# Mutating a minibinder against ribosomal protein bL9

The target is large ribosomal subunit protein bL9 from Mycoplasmatota, possibly a single domain of it: MKVIIIKQYQNYKLNEIVEVNDGFAKNFLIKNGYAQPFNKQTLANLERVKKHIKEDYQKEIAEATKIKEKIELLTLNFSLKSNRNVVHGSITNKAIEKELLKKNIKIGPHALGKASYNTFGRHYINVKLHDEVTAILLIEIFEEK

The starting design is a 69-residue minibinder: MSKPLTLEERIKYLVEIALYIALGNPEEAYRLYKKYFPDSFDEGESLEEMLERYKRYAEYLKEFIKKNQ

This is the structural model for those sequences.
């Protein structure tokens, strides 16, 4: 008979569906609370949970995509000083996060790679919003006099 | 930094977490959550926040567990 593991036992993983001898299932696994009978209704309930997980994942992608569209319309402007063609300082991820937050865009702590920007001009920055969604942010660094 | 999970891996791990929640073992669910989704743990998500996030999944599985007892 088929059973679902509801309590970890030996090599059986929690939520694993296994087919075992009827006697072993009834007299040991089910009796001792390690498993429950797995039937057509049980399969339907598990598939319903899997469907909801998939739907929520697609909603996450859709929401991240909306944020991507907002970010890709932006140009964030920064200034750095220079002395005899030597740029002083750099634009940090924290500075970028702060400017995005001013526009009501909050990004996660791992959205920006470990980098800083210390040259004048345009920089195209990857912003990871989701495992499947990355935005390209344009920043522009001007010389401050 | 770990590789991104596939959708199949994500489903498998979330079903496992939701089963532990439905069985009344939220601490084991949280341990697995930190293991499988370390980026969410590094953001400081609490056990209570995780429970609320996956409450609906656990409720379906509680019905499954009760019906088969």
């Amino acid at each position: 008979m088929k059973v679902i593991i509801i309590k970890q036992y030996q090599n059986y993983k929690l939520n694993e569906i296994v087919e075992v001898n009827d006697g072993f299932a009834k007299n040991f696994l089910i009796k001792n609370g390690y498993a429950q009978p797995f039937n057509k209704q049980t399969l339907a309930n598990l598939e319903r949970v899997k469907k909801h997980i998939k739907e929520d994942y697609q909603k996450e992608i859709a929401e991240a995509t909306k944020i991507k569209e907002k970010i890709e319309l932006l140009t964030l402007n920064f200034s750095l000083k220079s002395n005899r063609n030597v740029v002083h300082g750099s634009i940090t991820n924290k500075a970028i996060e702060k400017e995005l937050l001013k526009k009501n865009i909050k990004i996660g702590p791992h959205a920006l790679g470990k980098a800083s920007y210390n040259t004048f001009g345009r920089h195209y920055i990857n912003v990871k919003l989701h495992d499947e969604v990355t935005a390209i942010l344009l920043i522009e660094i001007f010389e401050e006099k | 930094m770990s590789k991104p999970l596939t959708l199949e891996e994500r489903i498998k791990y979330l079903v496992e977490i939701a089963l532990y929640i439905a069985l009344g073992n939220p601490e084991e669910a949280y341990r697995l959550y930190k293991k499988y989704f370390p980026d969410s743990f590094d953001e400081g998500e609490s056990l209570e926040e995780m429970l609320e996030r996956y409450k609906r999944y656990a409720e379906y599985l509680k019905e499954f567990i009760k019906k088969n007892q």

The binder's first and third helices lie against a target helix that presents L46, V49, I53 and Y57 among charged residues. They also reach target I6, L14, N15 and Q36, while a binder loop meets target P109 and H110. Every structure and effect on binding here comes from prediction, so each is a presumably reasonable guess and none is a measurement.

Each mutant is compared with the parent sequence, meaning the best design so far. Residues belong to the binder unless marked as the target's.

1. What happens with Y30Q and E45D, when neither Y30 in helix 2 nor E45 in the loop has a steady target contact? Result: The pair is predicted to impair binding. The new residues make no steady contact either, so the interface offers no explanation. An effect on the binder's own fold is possible.

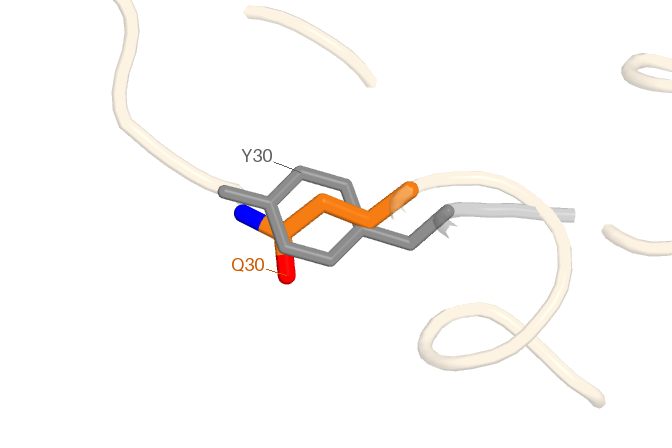
Y30Q, with no target residue near enough to draw; in close-ups, old side chains are gray, new ones orange and target residues blue. Here and below, any dashes link polar atoms that lie close in one sampled model; some don't hold up in repeat predictions, and the text doesn't count them.

2. How does helix 1 respond to the aromatic mutations K12W and E16F? K12 makes a backbone hydrogen bond to target N15, and E16 rests against target L14. Result: Predicted binding is essentially unchanged, and the parent sequence stays. In a shifted pose, W12 meets target L46 and K50, and F16 meets target I4. Salt bridges form elsewhere while I11 leaves target I53, so gains and losses may cancel.

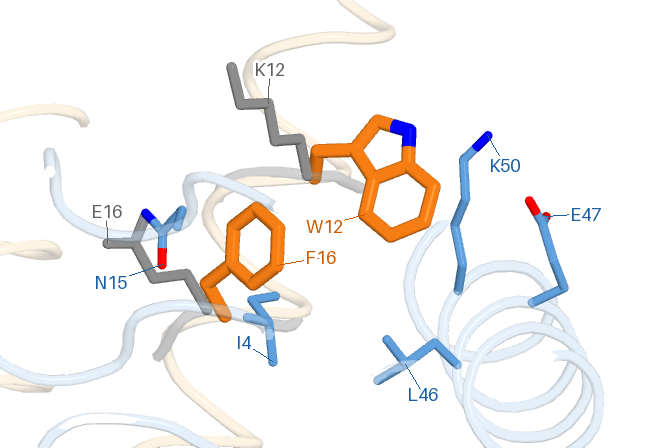
K12W and E16F with target I4, N15, L46, E47 and K50, the parent overlaid on the new pose.

3. What about E16K with I65M? The first reverses a charge beside target L14, and the second replaces a helix 3 residue that grazes target Q36. Result: These mutations are predicted to impair binding severely, and the binder can no longer be placed with confidence. A lysine might be repelled by nearby target K13, but there are no reliable contacts to test that idea or separate the mutations.

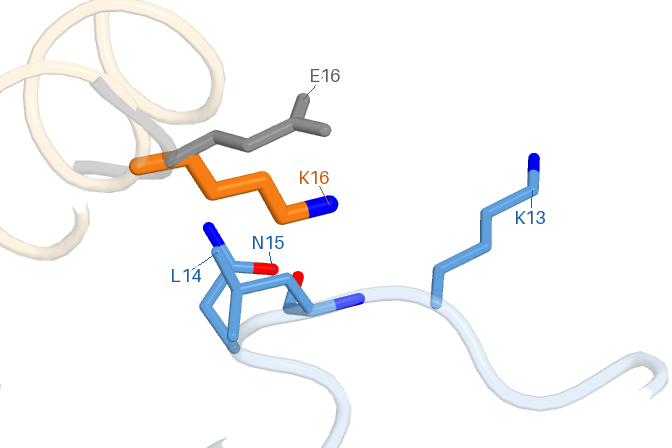
E16K near target K13, L14 and N15, the mutant overlaid on the parent's pose.

4. What follows from L19E and R56Y? L19 in helix 1 lies against target L14, and R56 in helix 3 forms a salt bridge with target D56. Result: The mutant is predicted to impair binding. The pose shifts, E19 hydrogen bonds to target N15, and Y56 finds no steady partner. The new bond probably cannot repay the loss of both a nonpolar contact and a charge pair.

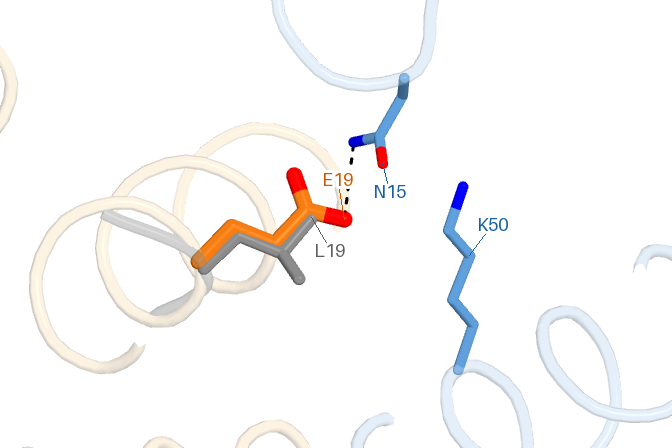
L19E with target N15 and K50, the parent overlaid on the new pose.

5. How do L61A and I65L affect helix 3, where L61 sits against target V49 and I65 only brushes target Q36? Result: Together they are predicted to improve binding, and this mutant becomes the parent sequence. A61 hardly reaches target V49, but L65 contacts target I6 and makes a backbone hydrogen bond to target Q36. The pose shifts, adding salt bridges from E8 to target K54 and from R10 to target E132. Less bulk at 61 may let the helix settle differently, though neither mutation is tested alone.

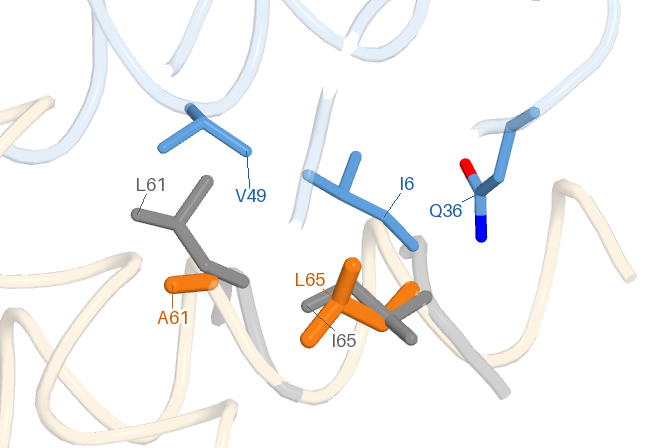
L61A and I65L with target I6, Q36 and V49, the parent overlaid on the new pose.

6. What do Y57L and Y60F do to the tyrosines of helix 3? Y57 touches target I53 and hydrogen bonds to target E60. Y60 lies along target H52, I53 and D56, hydrogen bonding to the last. Result: The prediction is that they greatly impair binding. L57 still touches target I53, and F60 meets target R48 and H52, but both hydrogen bonds vanish. Tyrosine probably suits this surface because its ring covers nonpolar atoms while its hydroxyl reaches an acid.

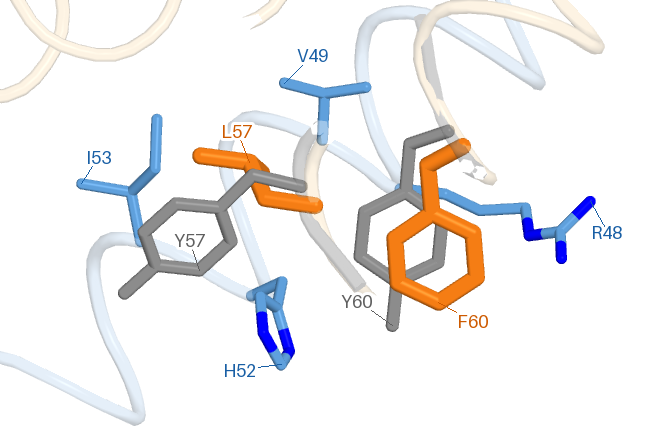
Y57L and Y60F with target R48, V49, H52 and I53, the parent overlaid on the new pose.

7. What comes of F64I and L65M? F64 nestles among target I6, T42, N45, L46 and V49, while L65 holds its contacts with target I6 and Q36. Result: Binding is predicted to stay about the same, so neither mutation is kept. I64 retains target L46 and V49, and M65 has no steady contact. Covering those nonpolar target residues may be the main job of position 64.

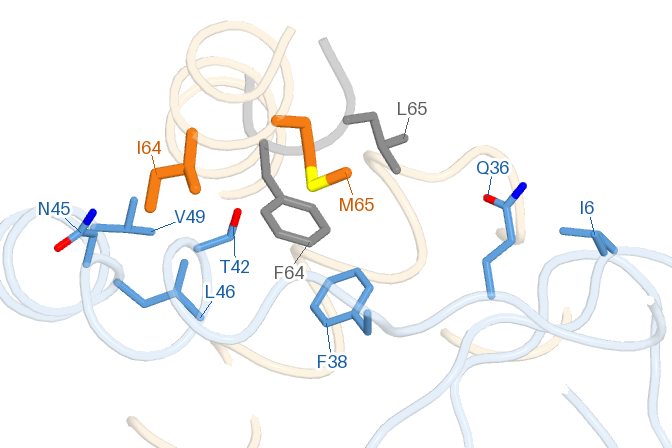
F64I and L65M with target I6, Q36, F38, T42, N45, L46 and V49.

8. And if those areas receive Y57I and F64S? Y57 again starts against target I53 and E60, and F64 in the patch around target L46 and V49. Result: This combination is predicted to impair binding. I57 keeps target I53 but cannot hydrogen bond to target E60, and S64 only skims the patch. A small polar side chain likely leaves that surface poorly covered, although either mutation could account for the loss.

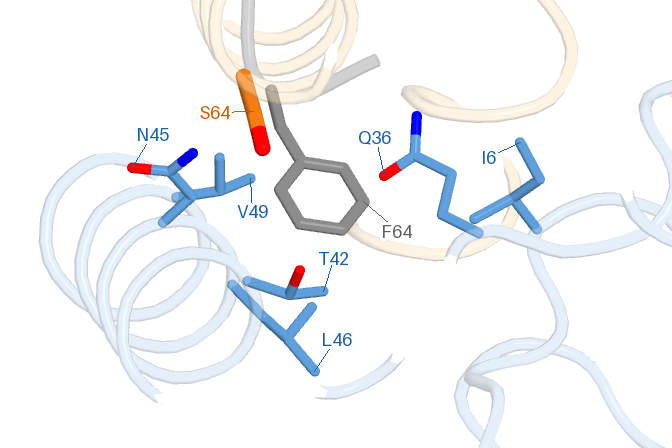
F64S with target I6, Q36, T42, N45, L46 and V49.

9. What is the effect of the polar mutations V15S and L23Q in helix 1, where V15 contacts target K50 and L23 contacts target K7? Result: They are predicted to impair binding. S15 makes only glancing contacts with target V49, K50 and I53, and Q23 makes no steady ones. The pose shifts, and the salt bridges to target K54 and E132 break. Serine may be too small and polar to brace helix 1 against the target helix.

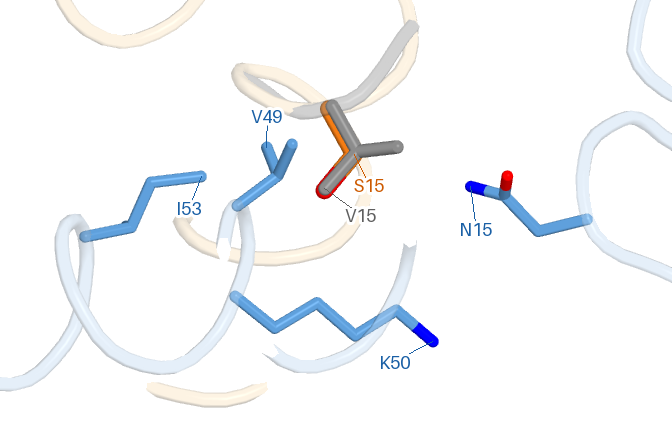
V15S with target N15, V49, K50 and I53, the parent overlaid on the new pose.

10. How do E45S and E49R fare near target H110? E45 in the loop now touches that histidine, and E49 in helix 3 both touches it and hydrogen bonds to it. Result: Little change in binding is predicted, and the parent sequence stands. S45 lets go, but R49 keeps both kinds of interaction. Position 49 seems to accept a long hydrogen-bonding side chain of either charge.

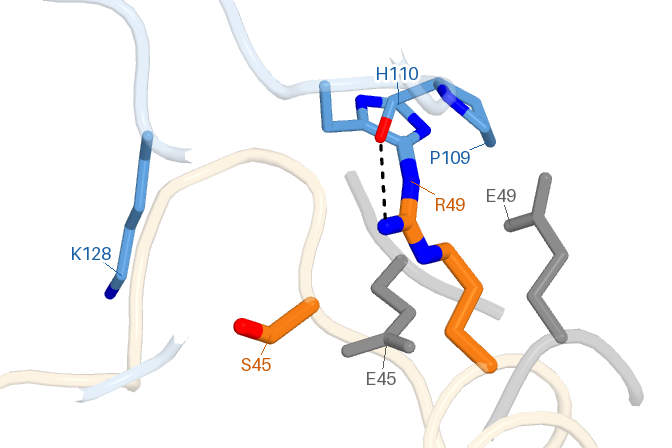
E45S and E49R with target P109, H110 and K128.

11. What about E45I with K67R? E45 leans on target H110, while K67 in helix 3 touches target N45 and sits near the like charge of target R48. Result: Predicted binding holds level, and the mutant is set aside. I45 still contacts target H110, suggesting that this contact needs no acid. R67 loses target N45 and remains close to target R48, so any repulsion presumably persists.

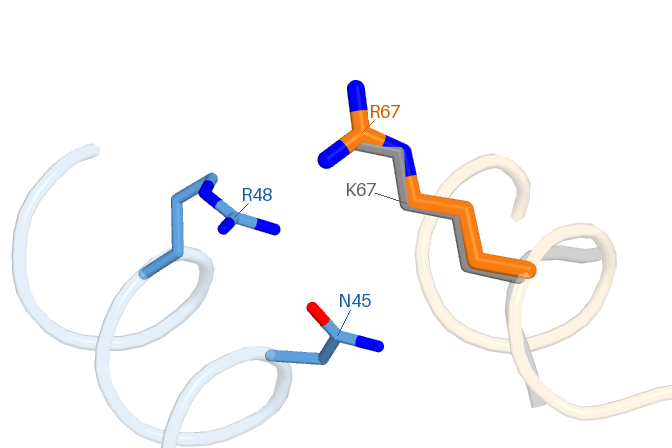
K67R with target N45 and R48.

12. What do Y20F and E28L bring, given that Y20 in helix 1 just grazes target Q8 and E28 in helix 2 has no steady target contact? Result: They are predicted to impair binding sharply. The pose shifts, F20 meets target I17, and L28 still has no steady partner. The salt bridges to target K54 and E132 are lost, but the original contacts do not explain why such peripheral mutations should move the binder.

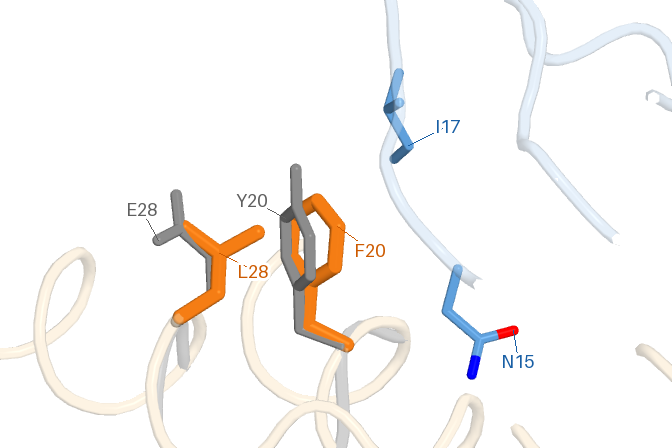
Y20F and E28L with target N15 and I17, the parent overlaid on the new pose.

13. How does F64W behave alongside L65M? F64 covers the patch that includes target L46 and V49, and L65 meets target I6 and Q36. Result: The mutant is predicted to impair binding. W64 touches target T42 and N45 but leaves the nonpolar residues, M65 has no steady contact, and the shifted pose loses the bridges to target K54 and E132. Mutant 7 also carries L65M without penalty, which points to the tryptophan, probably too bulky for this patch.

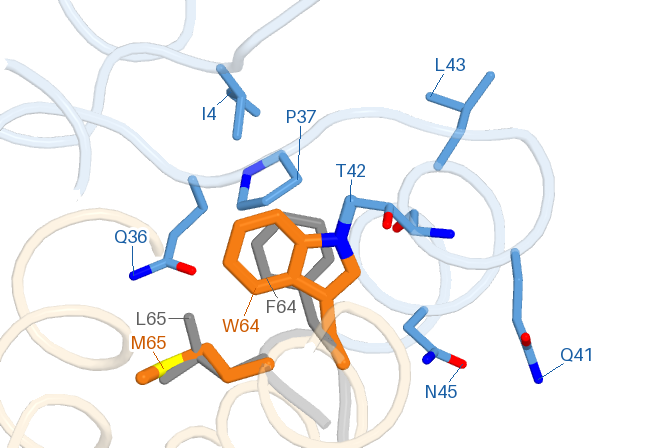
F64W and L65M with target I4, Q36, P37, Q41, T42, L43 and N45, the parent overlaid on the new pose.

14. What happens when Y20F is paired with N68T? Y20 lightly touches target Q8, while N68 at the end of helix 3 contacts target Q36 and hydrogen bonds to target T42. Result: No appreciable change in binding is predicted, so the parent sequence remains. F20 rests on target Q8, and T68 keeps target Q36 but loses T42. Since Y20F is tolerated here, the drop in mutant 12 more likely comes from E28L or that particular pairing.

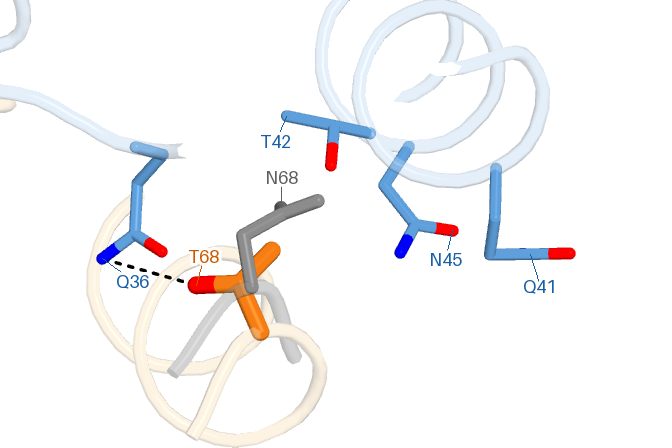
N68T with target Q36, Q41, T42 and N45.

15. What do I11Y and L19F do in helix 1? I11 lies against target K54 and Y57, and L19 is now only in light contact with target L14 and N15. Result: These mutations are predicted to improve binding, and both enter the parent sequence. Y11 keeps the old partners and adds a hydrogen bond to target Q58. F19 reaches target L14, L46 and V49. Each ring plausibly fills space that the smaller side chain left open, though their separate shares are unknown.

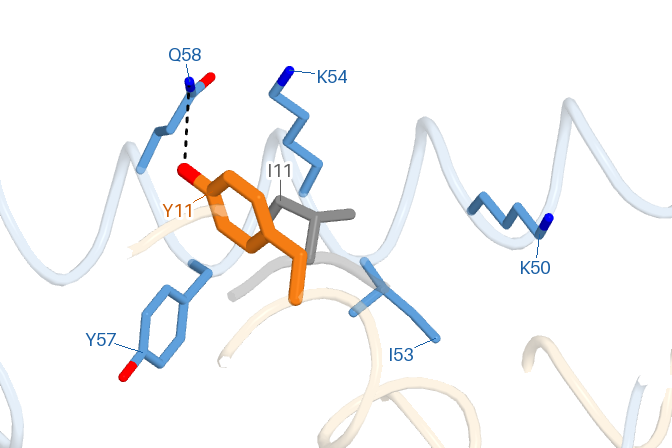
I11Y with target K50, I53, K54, Y57 and Q58.

16. How about L23N with F41P, where L23 in helix 1 contacts target K7 and F41 in the loop scarcely reaches target H110? Result: The pair is predicted to improve binding and is carried forward. N23 stays against target K7 and hydrogen bonds to the backbone of target I6. P41 fits against target L112, G113 and K128, and neighboring D42 gains a hydrogen bond to target H110. Proline may hold the loop in a suitable shape, and asparagine may reach the backbone at an angle that the longer glutamine of mutant 9 does not.

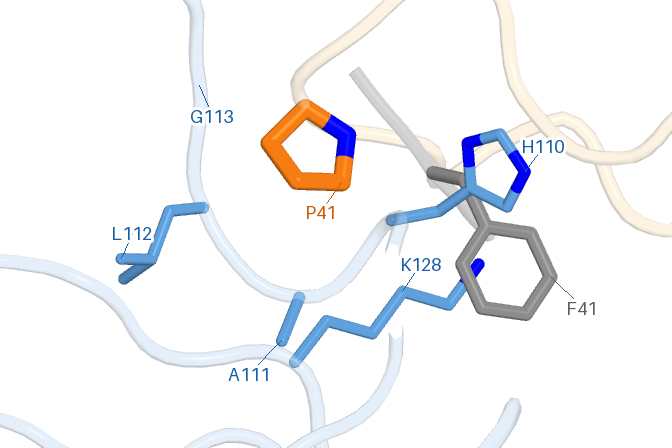
F41P with target H110, A111, L112, G113 and K128, the parent overlaid on the new pose.

17. What follows from E16I and A18E in helix 1, where E16 contacts target L14 and A18 grazes target I53? Result: They are predicted to impair binding drastically, leaving no trustworthy placement of the binder. Glutamate at 18 may force a charge into a tight nonpolar space. Position 16 is also changed in the similarly affected mutant 3, yet mutant 2 tolerates phenylalanine there, so losing E16 is not a sufficient explanation.

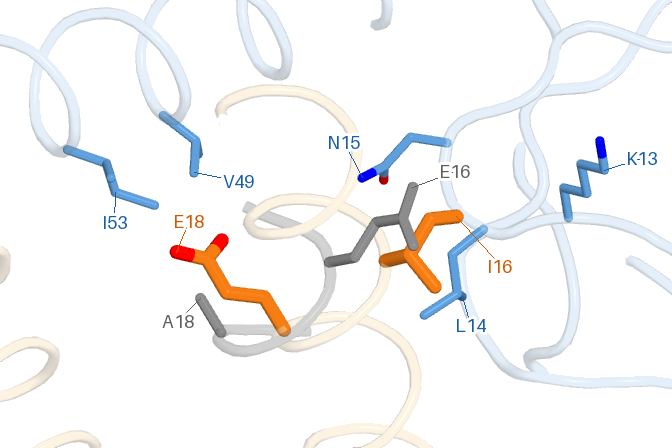
E16I and A18E with target K13, L14, N15, V49 and I53, the mutant overlaid on the parent's pose.

The best design overall is mutant 16, which carries I11Y, L19F, L23N, F41P, L61A and I65L. It has a confidently modelled interface and is predicted to bind far better than the starting design: MSKPLTLEERYKYLVEIAFYIANGNPEEAYRLYKKYFPDSPDEGESLEEMLERYKRYAEYAKEFLKKNQ

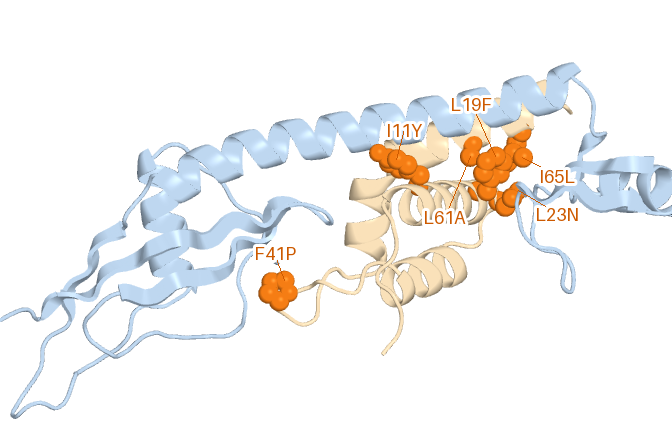
The final complex, with the target pale blue, the binder pale orange and side chains that differ from the start as orange spheres.

What does this target want from a binder? Mutations come in pairs, so most single-position preferences are inferences. The predictions favor nonpolar cover for target L14, L46, V49 and I53, supplied by V15, F19 and F64, with leucine at 65 against target I6 and a small residue at 61. They favor tyrosines at 11, 57 and 60, whose rings lie along the target helix while their hydroxyls can reach target Q58, E60 and D56.

Around that core, the predictions favor salt bridges from E8, R10 and R56 to target K54, E132 and D56. They also favor asparagine at 23 beside the target backbone and proline at 41 against the target loop at L112 and G113. Positions 45, 49, 67 and 68 appear more forgiving.

The predictions disfavor tryptophan at 64, serine at 15 or 64, acids at 18 or 19, and removing the hydroxyls at 57 and 60. Lysine or isoleucine at 16 also calls for caution, as do helix 2 positions 28 and 30, which may matter without touching the target.